Nanobody substitutions against the galactanase GanB

The target is arabinogalactan endo-beta-1,4-galactanase (GanB) from Cellvibrio japonicus.

Target sequence: NTGVADNTPFYVGADLSYVNEMESCGATYRDQGKKVDPFQLFADKGADLVRVRLWHNATWTKYSDLKDVSKTLKRAKNAGMKTLLDFHYSDTWTDPEKQFIPKAWAHITDTKELAKALYDYTTDTLASLDQQQLLPNLVQVGNETNIEILQAEDTLVHGIPNWQRNATLLNSGVNAVRDYSKKTGKPIQVVLHIAQPENALWWFKQAKENGVIDYDVIGLSYYPQWSEYSLPQLPDAIAELQNTYHKPVMIVETAYPWTLHNFDQAGNVLGEKAVQPEFPASPRGQLTYLLTLTQLVKSAGGMGVIYWEPAWVSTRCRTLWGKGSHWENASFFDATRKNNALPAFLFFKADYQASAQAE

Starting nanobody, numbered sequentially along the chain: EVQLVESGGGLVQPGGSLTLSCAASGFTVDHQWLAWYRQAPGKKRELVAGIYSGGKTYYMDSVKGRFTISRDNAKNSVYLQMNSLRAEDTAVYYCARQSWSKRGYDTYQHWGQGTLVTVSS

Backbone model:
């Protein structure tokens, strides 16, 4: 923390949770016209952190289970990148509006018993990965936990956390990671992840008031379309969080469209409303957005930026959201050129200036 | 149960004012992303005004400066103050809780039943 500022890591990373599935659906990835392994490509272009989601037991898919996640972590480590494991603590997506308890735990109504299930699962998962030399460098205890983790059925609609229960469950996950790290002597940083800066400002206040304090990193999803903070205003939220809680902020999700054209039957999530005036929906606009965001985060003293699913390309297979990709126009691969790499890859190696603030 | 109940609509002359209210039950309006929409006969429902979870407000261009959205946490309510009303403001007005989902299968957005505003001489 003190005395050696130049040794503080700043991550530029990618969430690559879909790569194994896309390849099994026939996707190929290219750079300069040549087929490449996407994990090696990201590493060669300067990415240093791979994020991957883990679902508890999603019987509706073969992916994002421990087997698939182990493969992703192995590919990332073999390419020389650090890893962040993103526990969803659910059998499906978790996001700001839903945090479904896994089916295997649905019968557990006692908070302490549920906390033990969470603890044991987290510990067993880390132990399994460690046996394979795949222990992650960072762990998210939950994904976009704006409501609460392991949300009870009667609170799914209301958006009102039971903070005594939520704090017990969050601390159980944090303690599982801390205890494993201490027992093995292998450092693991703990991330708590909230979508959008305005929500984090409220949520971390509640977390602190309820005794959730033993984490390392404030993780944010930042998508300008869905935030009250414009890109120029984002450093203010980062500064407030860091000054109030004394934890570095990392952007663990962001994205920007390189085109508004749709290349399959699946409608794209990031459409015209996602476009900011300063950054057209073009390959250069996507890159310029990322360069600008990452510089602002670095200048604010943040810990890094992770791009969400830059490899979720169009295929004929069905994902959770339907046939095709809802994200091909936000990927780093050009659908019109057989998934050839786009200029956005340059954001990983750009020279970002620390402490550029003169005011 | 989650409910949104709009009130305050009615007949008003051009240039007049109305205050629409949206009473929420089954959830707290505090720290929610809430919006007012309207739908004129034969037209698509359109966003009028919104208030983000952190309190920042936004407005469609044609109502900016004339309409004000606010929330009152103590009364668990959202308001739309409408001033300088015009004939084109005639519509059914709806209060809604907004969704931020990336996923297409999440249908959590809740709507009220609406309140009619008629601006006519």
């Amino acid at each position: 923390n003190t005395g050696v500022a130049d040794n503080t890591p700043f991550y530029v990373g990618a969430d690559l949770s879909y790569v194994n599935e896309m390849e099994s659906c026939g996707a190929t990835y290219r750079d300069q016209g040549k087929k490449v392994d996407p994990f090696q490509l990201f590493a060669d272009k300067g990415a240093d952190l791979v994020r991957v989601r883990l679902w508890h037991n999603a019987t509706w898919t073969k992916y994002s289970d421990l087997k698939d996640v182990s493969k992703t972590l192995k590919r990332a480590k073999n390419a020389g990148m650090k890893t962040l494991l993103d526990f969803h603590y659910s059998d499906t997506w978790t996001d700001p509006e839903k945090q479904f308890i896994p089916k295997a735990w649905a019968h557990i109504t006692d908070t302490k018993e549920l906390a033990k299930a969470l603890y044991d699962y987290t510990t067993d998962t880390l132990a399994s990965l460690d046996q394979q030399q795949l222990l992650p460098n960072l762990v998210q205890v939950g994904n976009e936990t704006n409501i609460e983790i392991l949300q009870a059925e009667d609170t799914l609609v209301h958006g009102i956390p039971n903070w005594q229960r939520n704090a017990t469950l969050l601390n159980s996950g944090v303690n599982a990671v801390r205890d494993y790290s201490k027992k093995t002597g292998k450092p693991i940083q703990v991330v708590l992840h909230i979508a959008q800066p305005e929500n984090a400002l409220w949520w971390f206040k509640q977390a602190k008031e309820n005794g959730v304090i033993d984490y390392d990193v404030i993780g944010l999803s930042y998508y300008p379309q869905w935030s009250e903070y414009s890109l120029p205003q984002l450093p203010d939220a980062i500064a407030e969080l860091q000054n109030t809680y004394h934890k570095p902020v990392m952007i663990v999700e962001t994205a920007y469209p390189w085109t508004l054209h749709n290349f399959d039957q699946a409608g794209n999530v990031l459409g015209e409303k996602a476009v900011q005036p300063e950054f057209p929906a073009s390959p250069r606009g996507q890159l310029t957005y990322l360069l600008t965001l990452t510089q602002l985060v670095k200048s604010a003293g943040g810990m890094g930026v992770i791009y969400w699913e830059p490899a979720w390309v169009s295929t004929r297979c069905r994902t959770l959201w339907g046939k095709g990709s809802h994200w091909e126009n936000a990927s780093f691969f050009d659908a019109t050129r057989k998934n050839n790499a786009l200029p956005a890859f340059l954001f990983f190696k750009a020279d970002y200036q620390a402490s550029a603030q003169a005011e | 149960e989650v409910q949104l109940v709009e009130s305050g609509g009615g007949l008003v002359q051009p240039g007049g004012s109305l205050t629409l209210s949206c009473a929420a039950s089954g959830f707290t309006v505090d720290h929610q992303w809430l919006a007012w929409y309207r739908q004129a006969p034969g037209k698509k429902r359109e966003l009028v005004a919104g208030i983000y979870s952190g309190g920042k407000t936004y407005y469609m261009d044609s109502v900016k400066g004339r309409f004000t959205i606010s929330r009152d946490n103590a009364k668990n309510s959202v308001y739309l103050q409408m001033n300088s009303l015009r004939a084109e403001d005639t519509a059914v007005y709806y209060c809604a809780r907004q969704s931020w989902s990336k996923r297409g299968y999440d249908t959590y957005q809740h709507w009220g039943q609406g309140t009619l505003v008629t601006v006519s001489s």

All structures and binding effects here are computed predictions, not experimental measurements.

1. Would swapping the starting nanobody for the Arg103Val variant improve predicted binding? Result: No, it is a lateral change, and the start remains the current lead. Arg103, in CDR3, lies against target Trp93 and Trp321 and forms a salt bridge with Asp95, but sits near the like charge of target Lys98. The valine design cannot be placed reliably, so contacts do not explain the tie.

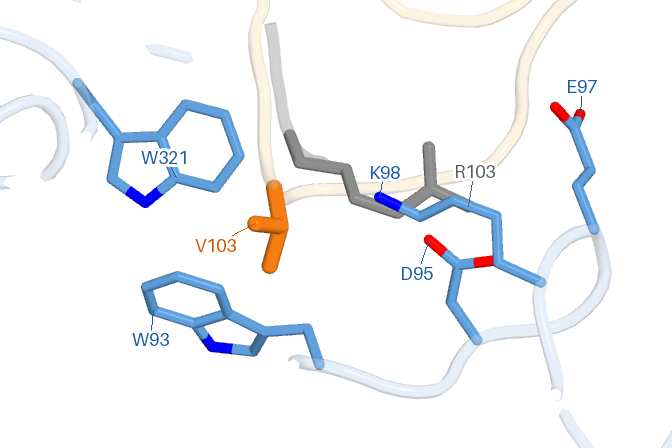
Arg103Val near target Trp93, Asp95, Lys98 and Trp321, with the old side chain gray, the new one orange and target residues blue. Only one of the repeated predictions is pictured each time, with dashes for its possible hydrogen bonds; a bond that most other predictions lack is treated as absent in the text.

2. Before Gly104Val goes on an order sheet, is it expected to hurt binding? Result: Yes, predicted binding suffers, and glycine stays. This CDR3 residue has no steady target contact, and the valine design has no dependable pose. The loop may need glycine's flexibility or lack room for a branched side chain.

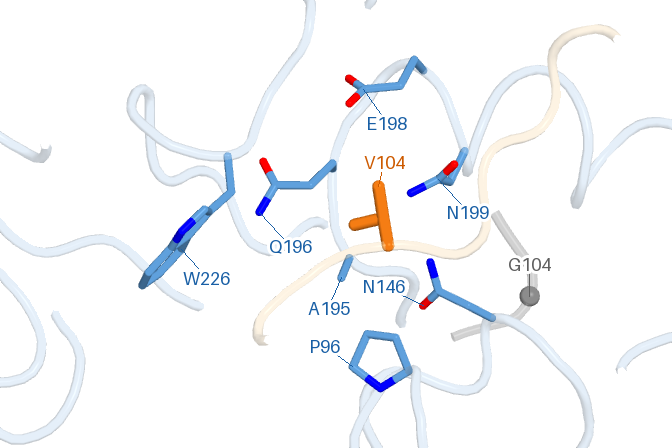
Gly104Val, with the old binder overlaid on the new pose, near target Pro96, Gln196, Asn199 and Trp226.

3. Is the Arg103Phe variant a stronger predicted binder than the current lead? Result: Yes, stronger, and it becomes the current lead. Phenylalanine gives up arginine's contacts with target Asp95 and Trp93, keeps Trp321, and reaches Val269, Trp308 and Trp312. The pose shifts, bringing binder Trp100 against target Gln196 and Asn199. Valine also removes the charge without helping, so the benefit probably comes from fitting a large ring among the target's tryptophans.

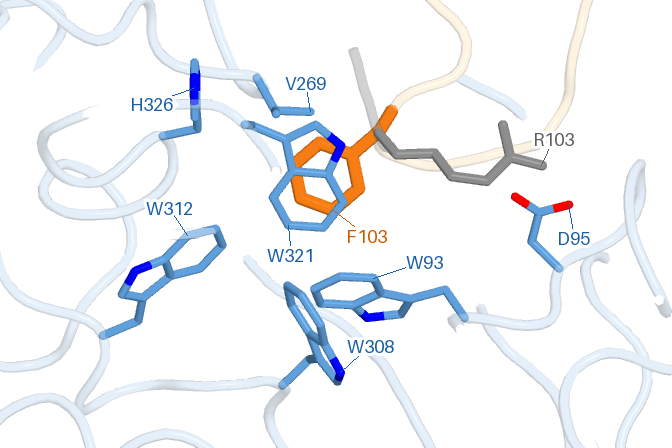
Arg103Phe among target Asp95, Val269, Trp308, Trp312 and Trp321.

4. Up, down or flat: how does Gln98Met affect modelled binding? Result: Flat, so glutamine stays. Either side chain at this CDR3 position only grazes target Glu97. Elsewhere, binder Val2 meets target Leu156 and binder Lys56 adds hydrogen bonds to target Glu228 and Gln233, while binder Lys102 loses its salt bridge to target Glu144. These changes may offset one another.

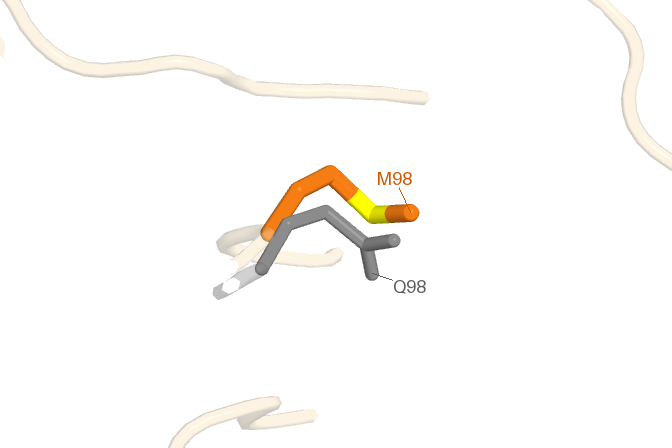
Gln98Met, with no target residue close enough to draw.

5. Is a gain, a loss or no change predicted from Lys102Asn? Result: A large loss, and lysine is kept. In CDR3, Lys102 forms salt bridges with target Glu144 and Glu253 while resting against Tyr223, Trp226, Trp308 and Trp327. The asparagine design yields no trustworthy pose. A short, neutral side chain presumably cannot reach past the aromatic rings or complement the acids.

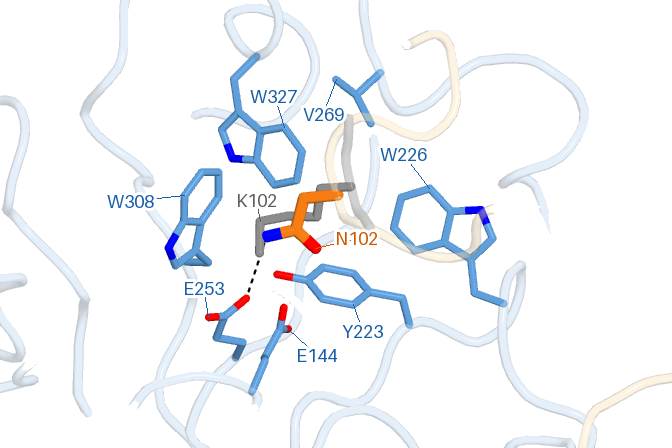
Lys102Asn with target Glu144, Glu253, Tyr223, Trp226, Trp308 and Trp327.

6. Would replacing the current lead with the Tyr52Lys variant improve predicted binding? Result: No, it is probably a setback, and tyrosine stays. Tyr52, in CDR2, rests on target Ser227 and Glu228. Lysine still touches Glu228 and hydrogen bonds to the Ser227 backbone. Binder Asp30, Ser53 and Gly55 gain contacts, but binder Lys56 loses its hydrogen bond to target Glu228, and binder Trp100 and Lys102 lose their links to target Asn199 and Glu144 respectively. The flat ring may seat the loops better.

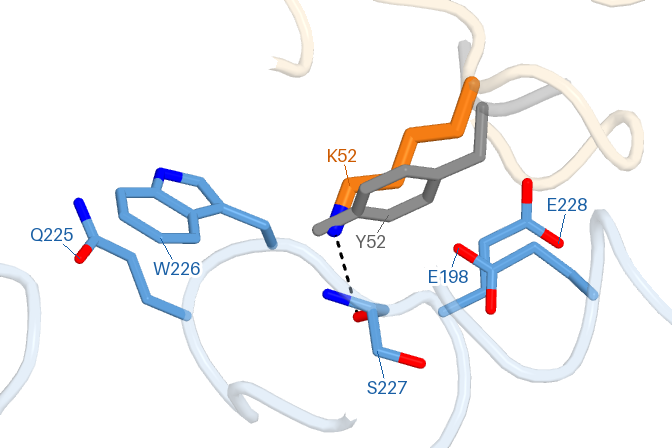
Tyr52Lys beside target Trp226, Ser227 and Glu228.

7. Is the Gln98Glu variant predicted to bind more strongly than the current lead? Result: Yes, and it is carried forward with Phe103. Like glutamine, glutamate hardly brushes target Glu97, so the contacts do not explain the improvement. Since neutral methionine makes no difference, the negative charge might help organize CDR3, but that is conjecture.

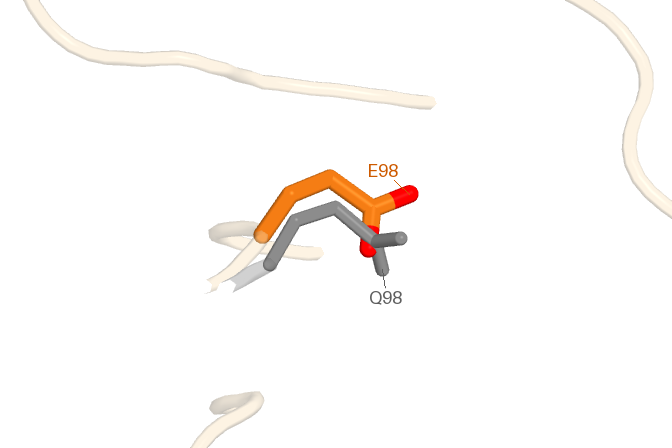
Gln98Glu, with no target residue within drawing range.

8. Does predicted binding go up, go down or stay flat with Gly55Ala? Result: Sharply down, so glycine remains. Gly55, in CDR2, makes only glancing contact with target Glu228, and the alanine design has no reliable placement. Lost contact seems too small a cause. The turn may require a backbone shape that glycine adopts more easily.

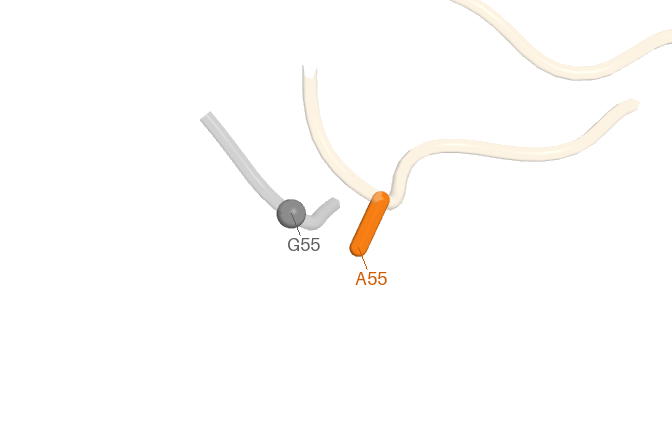
Gly55Ala, with no target residue near enough to show.

9. Gain, loss or no change in computed binding from Trp100His? Result: No real change, and the current lead stands. Trp100, in CDR3, contacts target Pro96, Gln196, Asn199 and Trp226. Histidine keeps Pro96 and hydrogen bonds to the Trp226 backbone, perhaps compensating for its smaller surface. Elsewhere, contacts form with target Val157 and Ile160, while binder His31 loses its hydrogen bond to target Trp202 and binder Tyr52 leaves target Ser227.

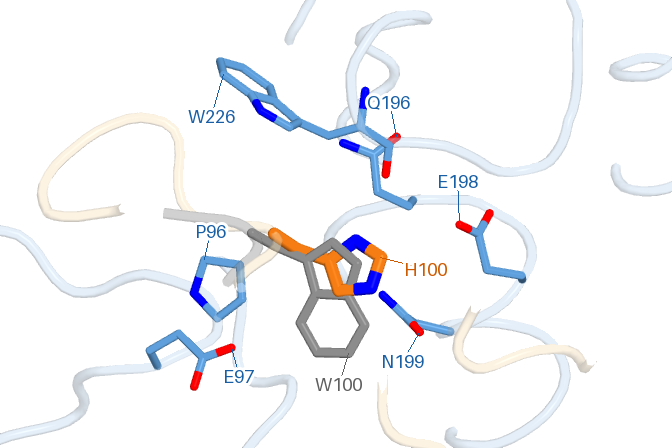
Trp100His with target Pro96, Gln196, Asn199 and Trp226.

10. Would trading the current lead for the Lys102Tyr variant improve modelled binding? Result: No, it is a major setback, and lysine stays. Tyrosine might seem suited to the target's aromatic residues here, but it has no positive charge for target Glu144 and Glu253, and the design's pose is uncertain. Together with the asparagine result, this suggests the site needs a long, slender cation.

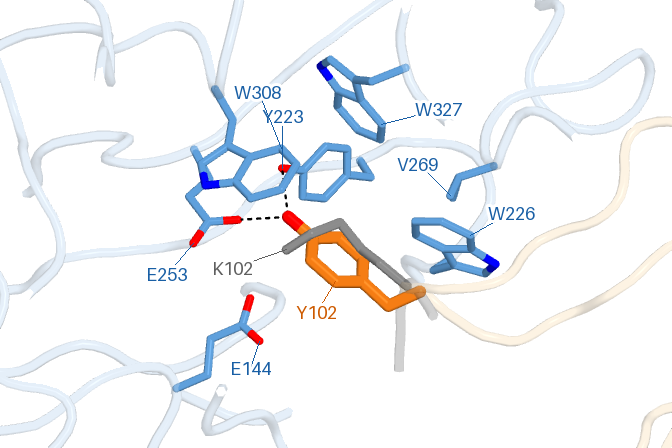
Lys102Tyr among target Glu144, Glu253, Tyr223, Trp226, Trp308 and Trp327.

11. Before Trp100Ile is ordered, is it predicted to hurt binding? Result: No, it is essentially neutral, and the current lead is unchanged. Isoleucine holds on to target Pro96 and Trp226 but not Gln196 or Asn199. Binder Ser101 picks up target Glu97, and binder Tyr52 loses target Ser227. Tryptophan's full bulk appears dispensable.

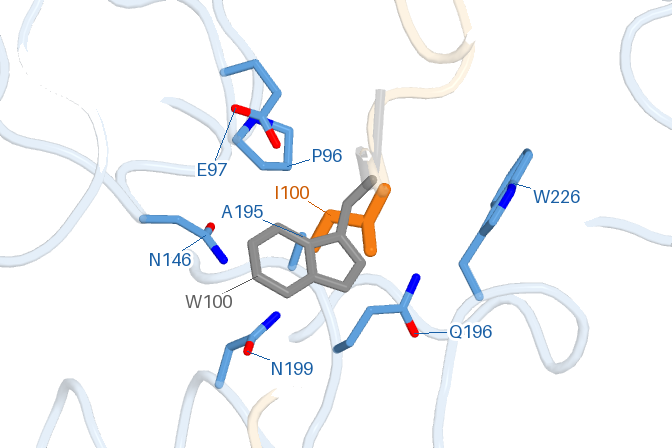
Trp100Ile beside target Pro96, Gln196, Asn199 and Trp226.

12. Is the Lys56Gln variant expected to be a stronger binder than the current lead? Result: No, it is predicted to be far weaker and is dropped. Lys56, in CDR2, lies along target Glu228 and hydrogen bonds to its backbone. Glutamine can also donate hydrogen bonds, so lysine's reach or its charge near that acid may be what matters. The variant's pose is too uncertain to confirm this.

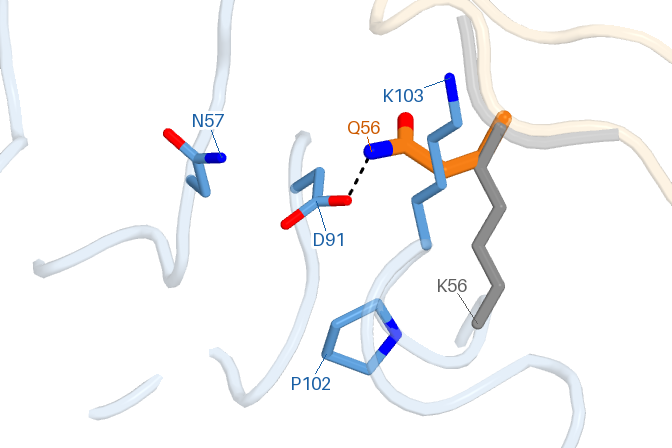
Lys56Gln, with the old binder overlaid on the new pose, near target Asn57, Asp91, Pro102 and Lys103.

13. Up, down or flat: what does Trp100Tyr do to predicted binding? Result: Up, and this design becomes the current lead. Tyrosine preserves tryptophan's packing with target Pro96, Gln196, Asn199 and Trp226, and also touches and hydrogen bonds to Glu198. Adding a polar contact while keeping that packing plausibly sets it apart from histidine and isoleucine.

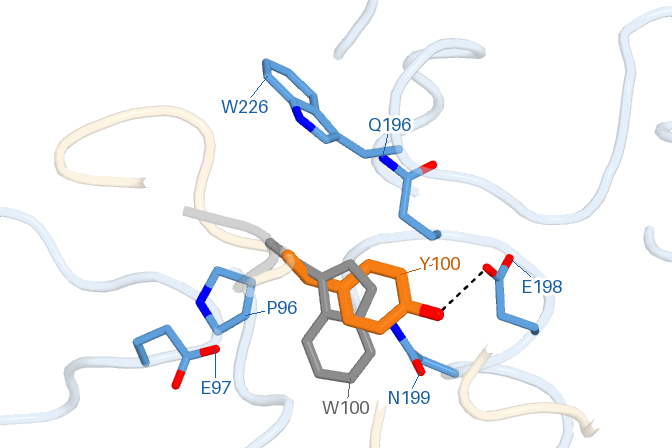
Trp100Tyr with target Pro96, Gln196, Glu198, Asn199 and Trp226.

14. Does Ser99His bring a predicted gain, a loss or no change? Result: A loss, so serine stays. Ser99, in CDR3, sits against target Glu97 and hydrogen bonds to it, whereas histidine only touches it. Binder Arg97, Ser101 and Asp106 gain contacts, but binder Tyr100 loses its packing against target Glu198. A small hydroxyl side chain seems to suit this acid better than a ring.

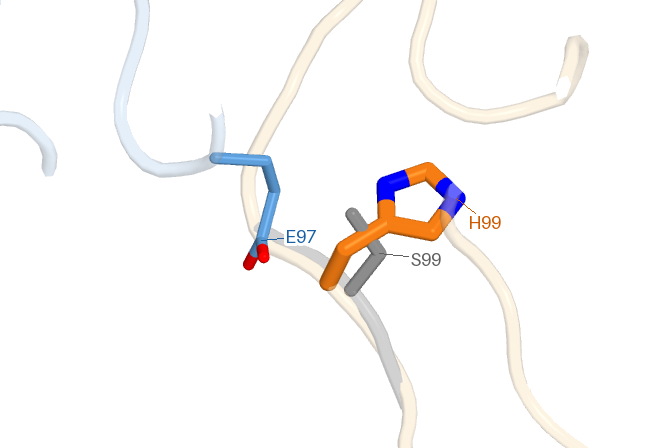
Ser99His next to target Glu97.

The best design overall is Gln98Glu + Trp100Tyr + Arg103Phe, which has a confidently modelled interface and is predicted to bind far better than the start.

Final sequence: EVQLVESGGGLVQPGGSLTLSCAASGFTVDHQWLAWYRQAPGKKRELVAGIYSGGKTYYMDSVKGRFTISRDNAKNSVYLQMNSLRAEDTAVYYCARESYSKFGYDTYQHWGQGTLVTVSS

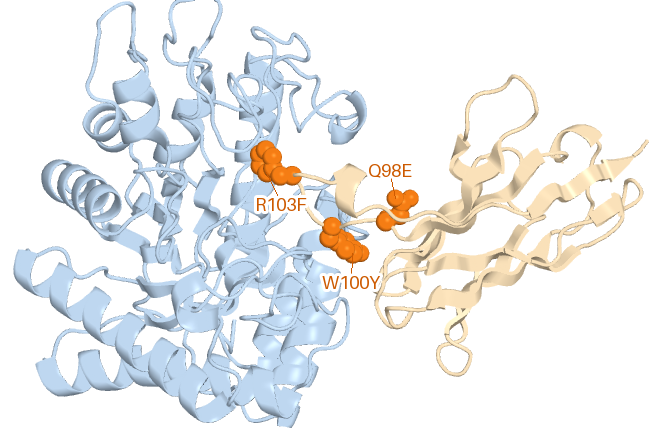
The whole final complex, with the target pale blue, the binder pale orange, and binder Glu98, Tyr100 and Phe103 as orange spheres.

The predictions favor an interface built around CDR3. Binder Lys102 supplies a long cation that reaches target Glu253 among aromatic rings, and binder Phe103 sets a nonpolar ring against the target's tryptophans. Binder Tyr100 and Ser99 offer hydroxyls to target Glu198 and Glu97 respectively, while glutamate is favored at binder position 98 for reasons the contacts leave open. In CDR2, the predictions favor Lys56 and probably Tyr52 against target Glu228. They argue against neutral replacements for binder Lys56 or Lys102, a bulky ring in place of Ser99, and added side chains at Gly55 or Gly104, however little those glycines touch the target.